Design review of a minibinder against a DUF3144 domain-containing protein

The target was a DUF3144 domain-containing protein from Gammaproteobacteria.

Target sequence: MTDKPNRDEQILNMVDQFVAVANRLKDEGNHTDLVNTAFMLASAQYATFLAVGNTGYLKESGVRKVAKAYEQNLQLLQNLKKAQHNPEGKD

Starting binder sequence: PGPLARELSEAVASGDPEALREASASILYVFFLVEDDPESQELWRLWDAAFGGEYDRAAARVLLERLHELAVEHYIMDFDYSL

All structures and outcomes described here came from model predictions, and none was measured in an experiment.

The first candidate made the loop substitution D37->W in the starting binder, which served as the template, the best design so far. Here D37->W sharply lowered predicted binding. Binder D37 had formed a salt bridge with target K65, whereas the variant could not be placed on the target with confidence. Trading that charge for a bulky, neutral ring probably removed an anchor.

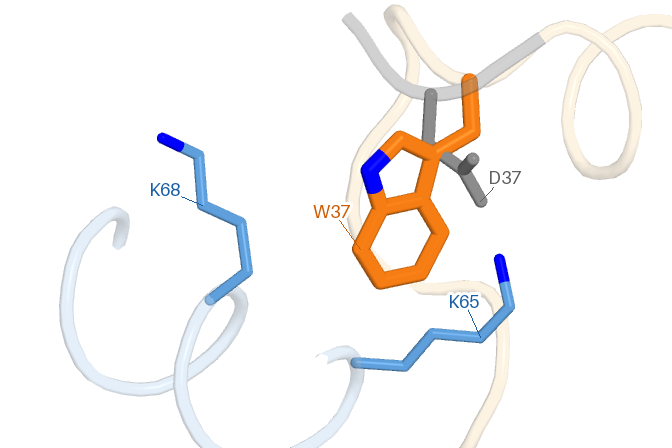
Binder D37->W near target K65 and K68, with the old side chain in gray, the new one in orange and target residues in blue. Throughout, dashed lines are the polar contacts of just the one model drawn; the description keeps to bonds found in a majority of the models.

What H74->F did, in helix 4, was greatly reduce predicted binding. Binder H74 had hydrogen-bonded to target S61 and, through its backbone, to K59 and G62. Phenylalanine still lay against S61 and K65, but lost the K59 bond and bonded to S61 only by its backbone. Binder V30 and F31 also left target L50. The site appeared to need histidine's polar ring.

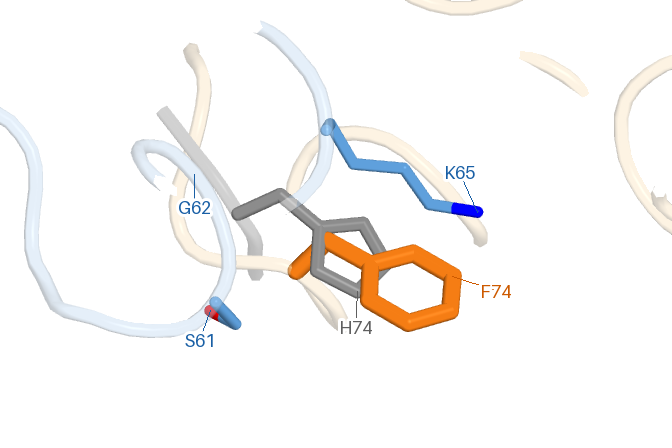
Binder H74->F beside target S61, G62 and K65.

The predicted outcome for L4->D, D37->E, E39->D and I76->V together was a large loss against the template. Binder E37 kept the salt bridge to target K65, and V76 stayed against Y57 and K59. However, the shorter D39 lost its bridge to K65, and D4 only grazed the hydrophobic L50 that leucine had covered. Either change could have hurt, as could the binder's lost hydrogen bonds to target Q72.

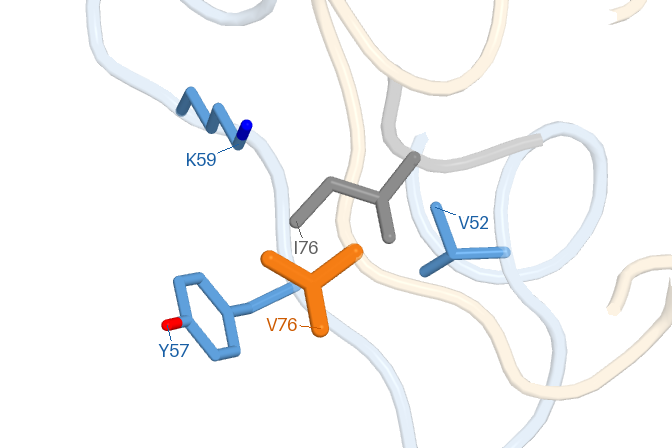
Binder I76->V with target V52, Y57 and K59.

With V30->G and Y75->W, binding was expected to be weaker than the template's. Glycine removed the helix 2 side chain that had rested on target L50. Binder Y75 had fitted against target L58, G62 and K65, while tryptophan met Y57 and K59 instead, perhaps being too large for the original site. The two effects could not be separated.

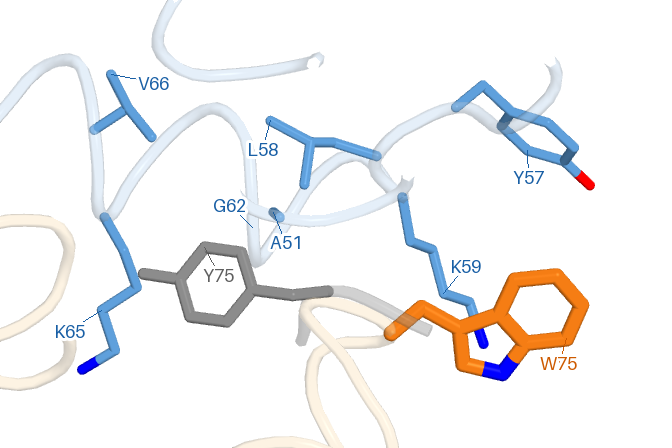
Binder Y75->W among target Y57, L58, K59, G62 and K65.

Next, the loop substitutions L33->A and V34->L raised predicted binding. Binder A33 kept the hydrogen bond to target Q72, which needed only the backbone. L34 retained valine's contacts with target K68 and A69 and also reached K65, although binder F32 lost that lysine. Leucine's longer reach may have helped, but neither substitution was tested alone. The pair entered the template.

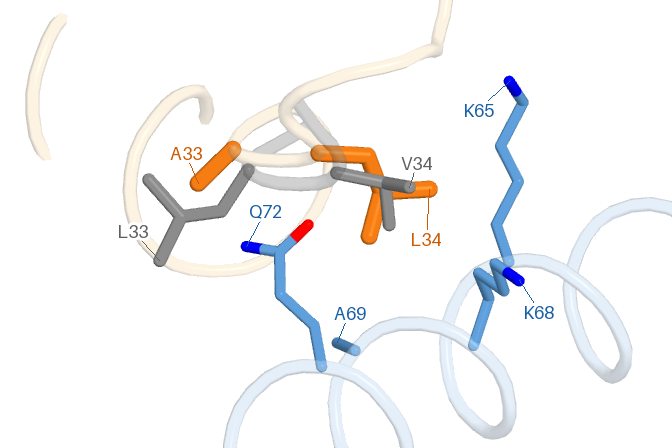
Binder V34->L and L33->A with target K65, K68, A69 and Q72.

L20->I, L34->V, I76->G and D80->R together left predicted binding essentially as it was. Binder positions 20 and 80 made no lasting target contact before or after. V34 gave up target K65 and G76 gave up Y57 and K59, while binder L4 gained a backbone hydrogen bond to target L50. The lost packing was apparently dispensable or offset, and the template was unchanged.

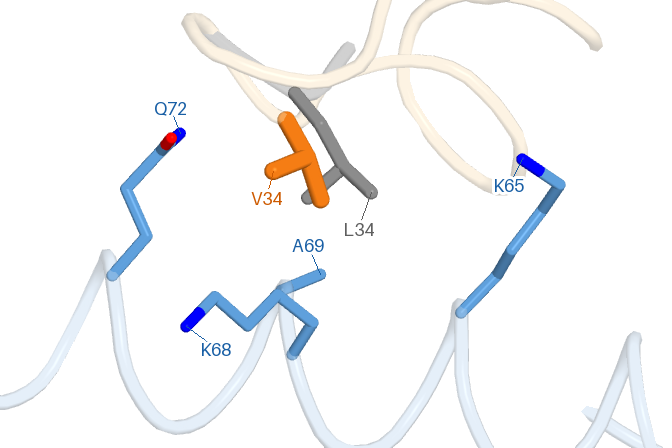
Binder L34->V with target K65, K68, A69 and Q72.

For V30->I, A33->P, L34->I and H74->F, the computed outcome was a heavy loss. No reliable bound arrangement emerged, so the old contacts with target L50, Q72, K68 and S61 could not be compared with new ones. H74->F had already been costly alone, and proline, which lacks a backbone NH, may have disturbed the binder loop facing Q72.

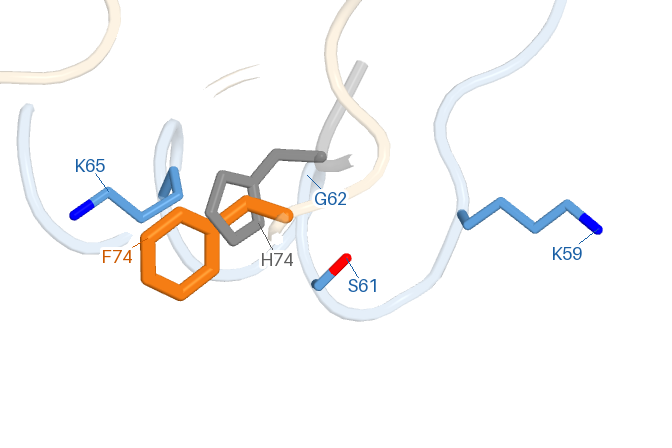
Binder H74->F with target K59, S61, G62 and K65.

The S40->D variant was expected to bind more strongly than the template. Binder S40, in helix 3, had made no consistent target contact, whereas aspartate formed a salt bridge with target K65. Binder E39 gave up its own bridge, and F32 returned to the lysine. Position 40 therefore seemed a better place than 39 from which to pair with K65. This substitution was carried forward.

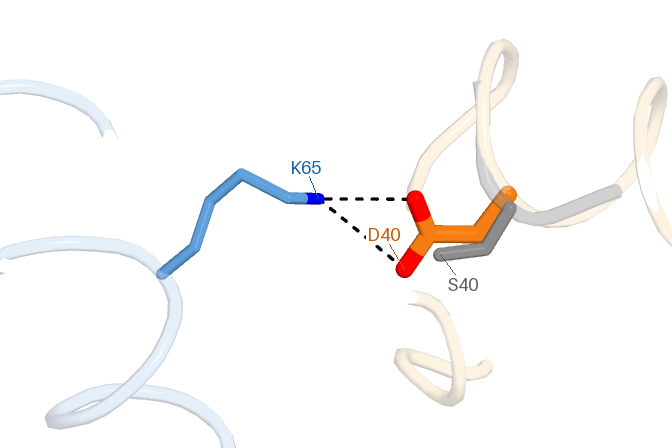
Binder S40->D next to target K65.

Combining L4->I with F31->N lowered predicted binding drastically. Binder L4 had contacted target L50, and F31 had covered L50, A51 and V66, but the variant had no dependable position on the target. A small polar amide on that hydrophobic patch was the likelier cause, though isoleucine's different branching could have contributed.

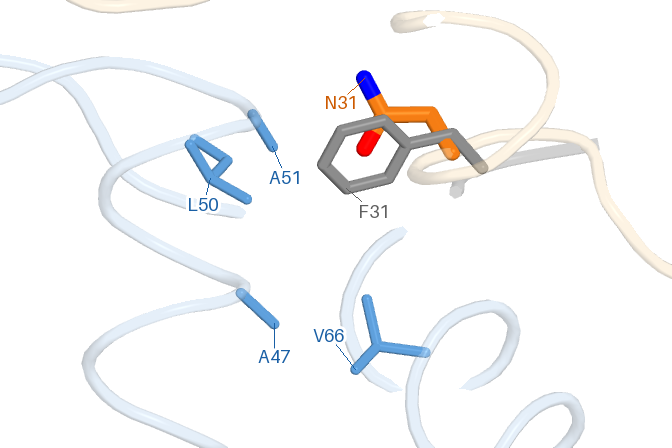
Binder F31->N near target A47, L50, A51 and V66.

The effect of Y29->L, F31->V, E35->D and M77->F was to cut predicted binding steeply. Binder L29 scarcely reached target R7, where tyrosine had rested, and V31 lost phenylalanine's packing against L50, A51 and V66. D35 kept only the backbone bond to target Q72, and F77 merely brushed A51, which methionine had contacted. With packing thinned at all four positions, no single substitution could be blamed.

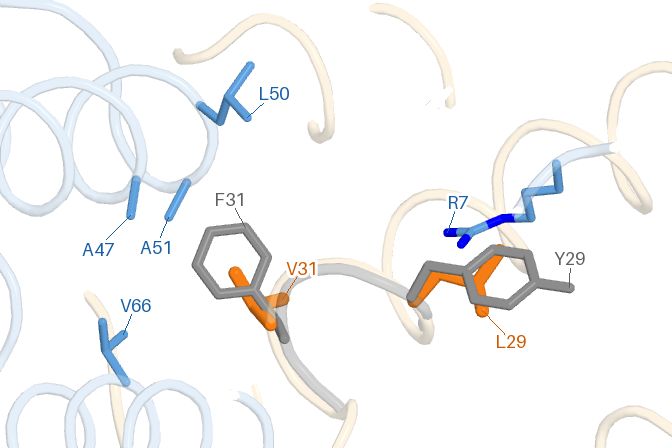
Binder F31->V and Y29->L with target R7, L50, A51 and V66.

The modelled binding outcome for L63->F was roughly a wash. Neither side chain at this helix 4 position of the binder made a persistent target contact, which probably explained the tolerance. The template kept leucine.

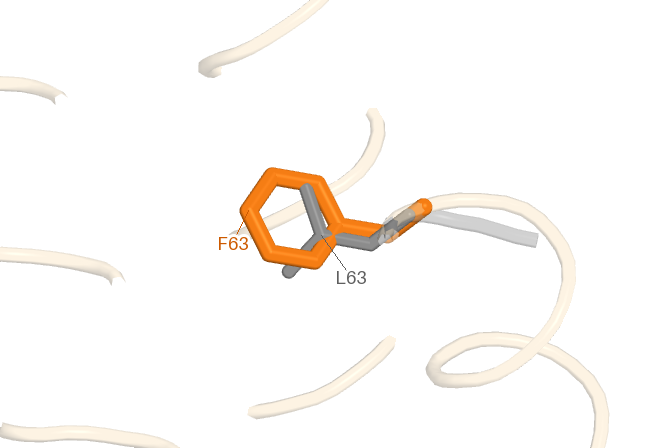
Binder L63->F, with no target residue close enough to be drawn.

For the Y75->F variant, the prediction was weaker binding than the template's. Phenylalanine stayed against target G62 and K65 but lost L58. Binder L34 also lost target K65, and H74 its backbone bond to K59. Since only a hydroxyl had been removed, that group probably helped seat the ring, although no hydrogen bond from it to the target was seen.

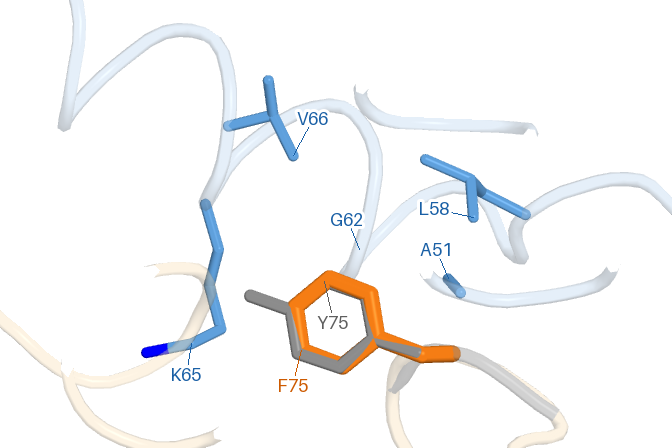
Binder Y75->F among target L58, G62, K65 and V66.

Together, P3->Y, A25->R, V72->D and I76->G raised predicted binding. In helix 1, binder Y3 kept proline's packing against target F49 and L50 and added backbone hydrogen bonds to both, plausibly helped by its free NH. Binder L4 also bonded to the L50 backbone. Where binder V72 had only grazed target K59, D72 made a salt bridge and a backbone hydrogen bond. R25, like alanine, made no stable target contact, and G76 surrendered its packing on Y57 and K59. Y3 and D72 were the likeliest contributors, but neither was isolated. All four joined the template.

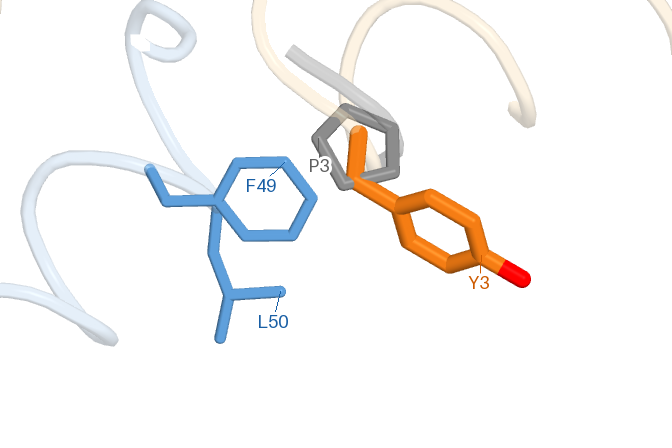
Binder P3->Y against target F49 and L50.

What A5->I did was reduce predicted binding. Both alanine and isoleucine at this helix 1 position of the binder only skimmed target L50 and A51, so the contacts did not explain the loss.

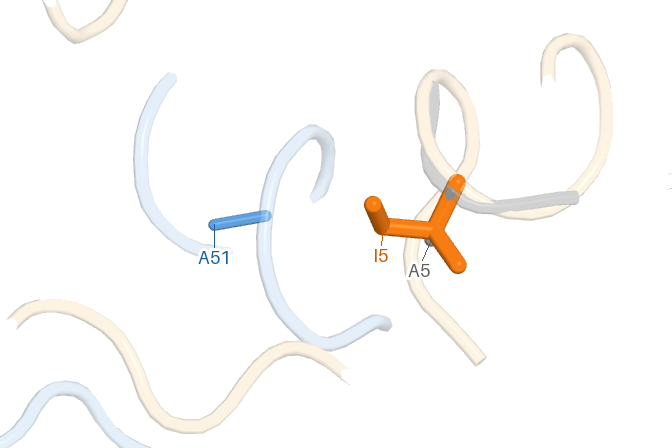
Binder A5->I near target A51.

Against the template, G2->I, A33->N, L34->S and E73->D amounted to a large predicted loss. Binder G2 had lain lightly along target F49 to G53, whereas I2 brushed only L50, and Y3 lost both backbone bonds. N33 lost the backbone bond to target Q72, and S34 bonded to Q72 but abandoned K68 and A69. D73, like glutamate, hardly met target K59 and S61. Disruption at either the N-terminus or the loop could have been responsible.

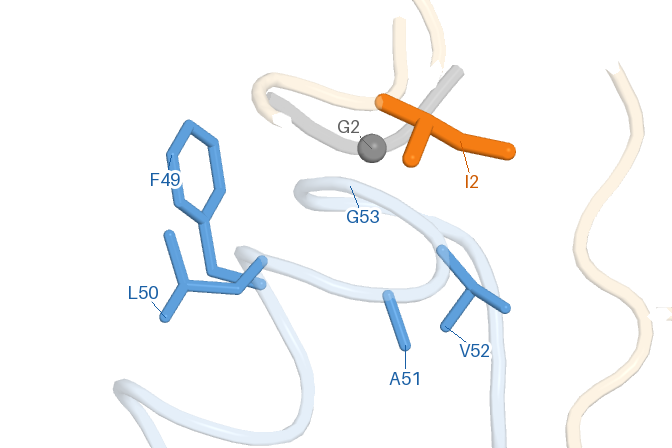
Binder G2->I along target F49, L50, A51, V52 and G53.

With G2->A and E73->D, binding was expected to be far weaker than the template's. Binder A2 pressed against target V52, which glycine had only brushed, and Y3 lost its backbone bond to F49. Position 73 again showed no change in contacts. Even a methyl group at position 2 may have displaced the neighboring backbone, but both glycine replacements came with E73->D, so the cause remained uncertain.

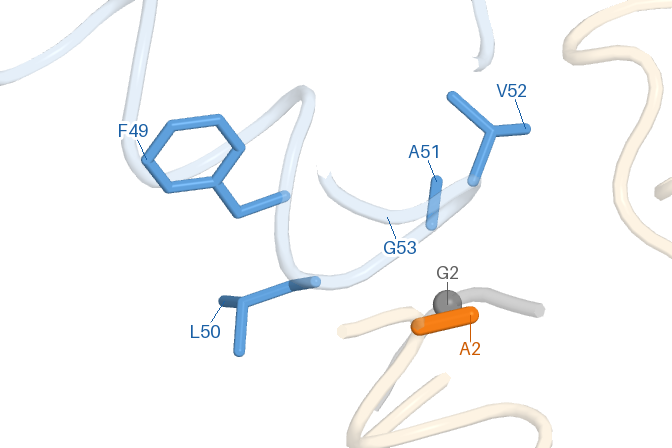
Binder G2->A along target F49, L50, A51, V52 and G53.

Here A5->E lowered predicted binding. Like alanine, binder E5 only grazed target L50 and A51, and it now brushed V52 as well. The contacts offered no clear reason, but losses with both a hydrophobic and a charged replacement suggested a preference for a small side chain.

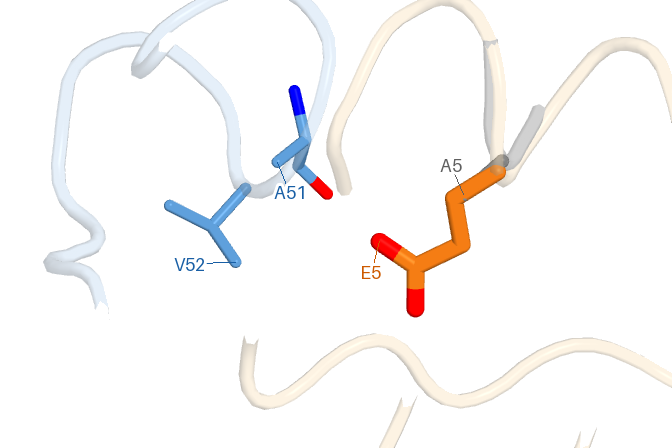
Binder A5->E near target A51 and V52.

The best design overall carried P3->Y, A25->R, L33->A, V34->L, S40->D, V72->D and I76->G. It was predicted to bind far better than the starting binder, with a confidently modelled interface.

Final binder sequence: PGYLARELSEAVASGDPEALREASRSILYVFFALEDDPEDQELWRLWDAAFGGEYDRAAARVLLERLHELADEHYGMDFDYSL

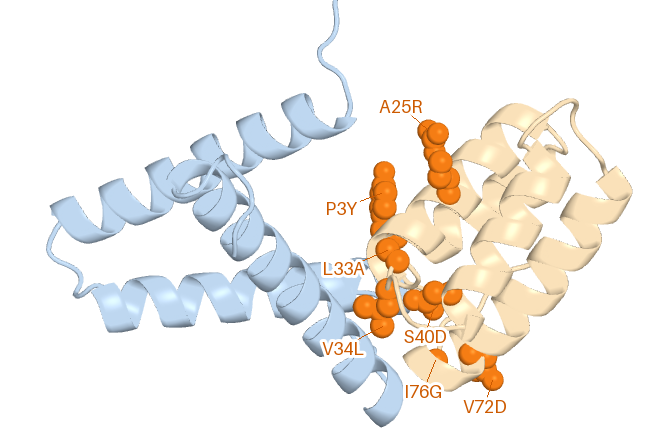
The final complex, with the target in pale blue, the binder in pale orange and the side chains that differ from the start as orange spheres.

Overall, the predictions favored hydrophobic cover for target F49, L50, A51 and V66, supplied by binder Y3, L4, V30, F31 and M77, with backbone hydrogen bonds from positions 3 and 4. They also favored acids facing the target's lysines: binder D37 and D40 at K65 and, less certainly, D72 at K59. In helix 4, they preferred histidine at 74 against target S61 and tyrosine at 75 against L58, G62 and K65. The binder's central loop did best with an aliphatic side chain at 34 against target K68 and A69, and with backbone bonds from 33 and 35 to Q72. Binder Y29 rested on target R7, while the I76 side chain appeared expendable.

Single substitutions in the models argued against tryptophan at binder position 37, phenylalanine at 74 or 75, and larger residues at 5. Combined substitutions gave more tentative warnings against small or polar replacements at 4, 30 and 31, and against replacing G2 or shortening E73.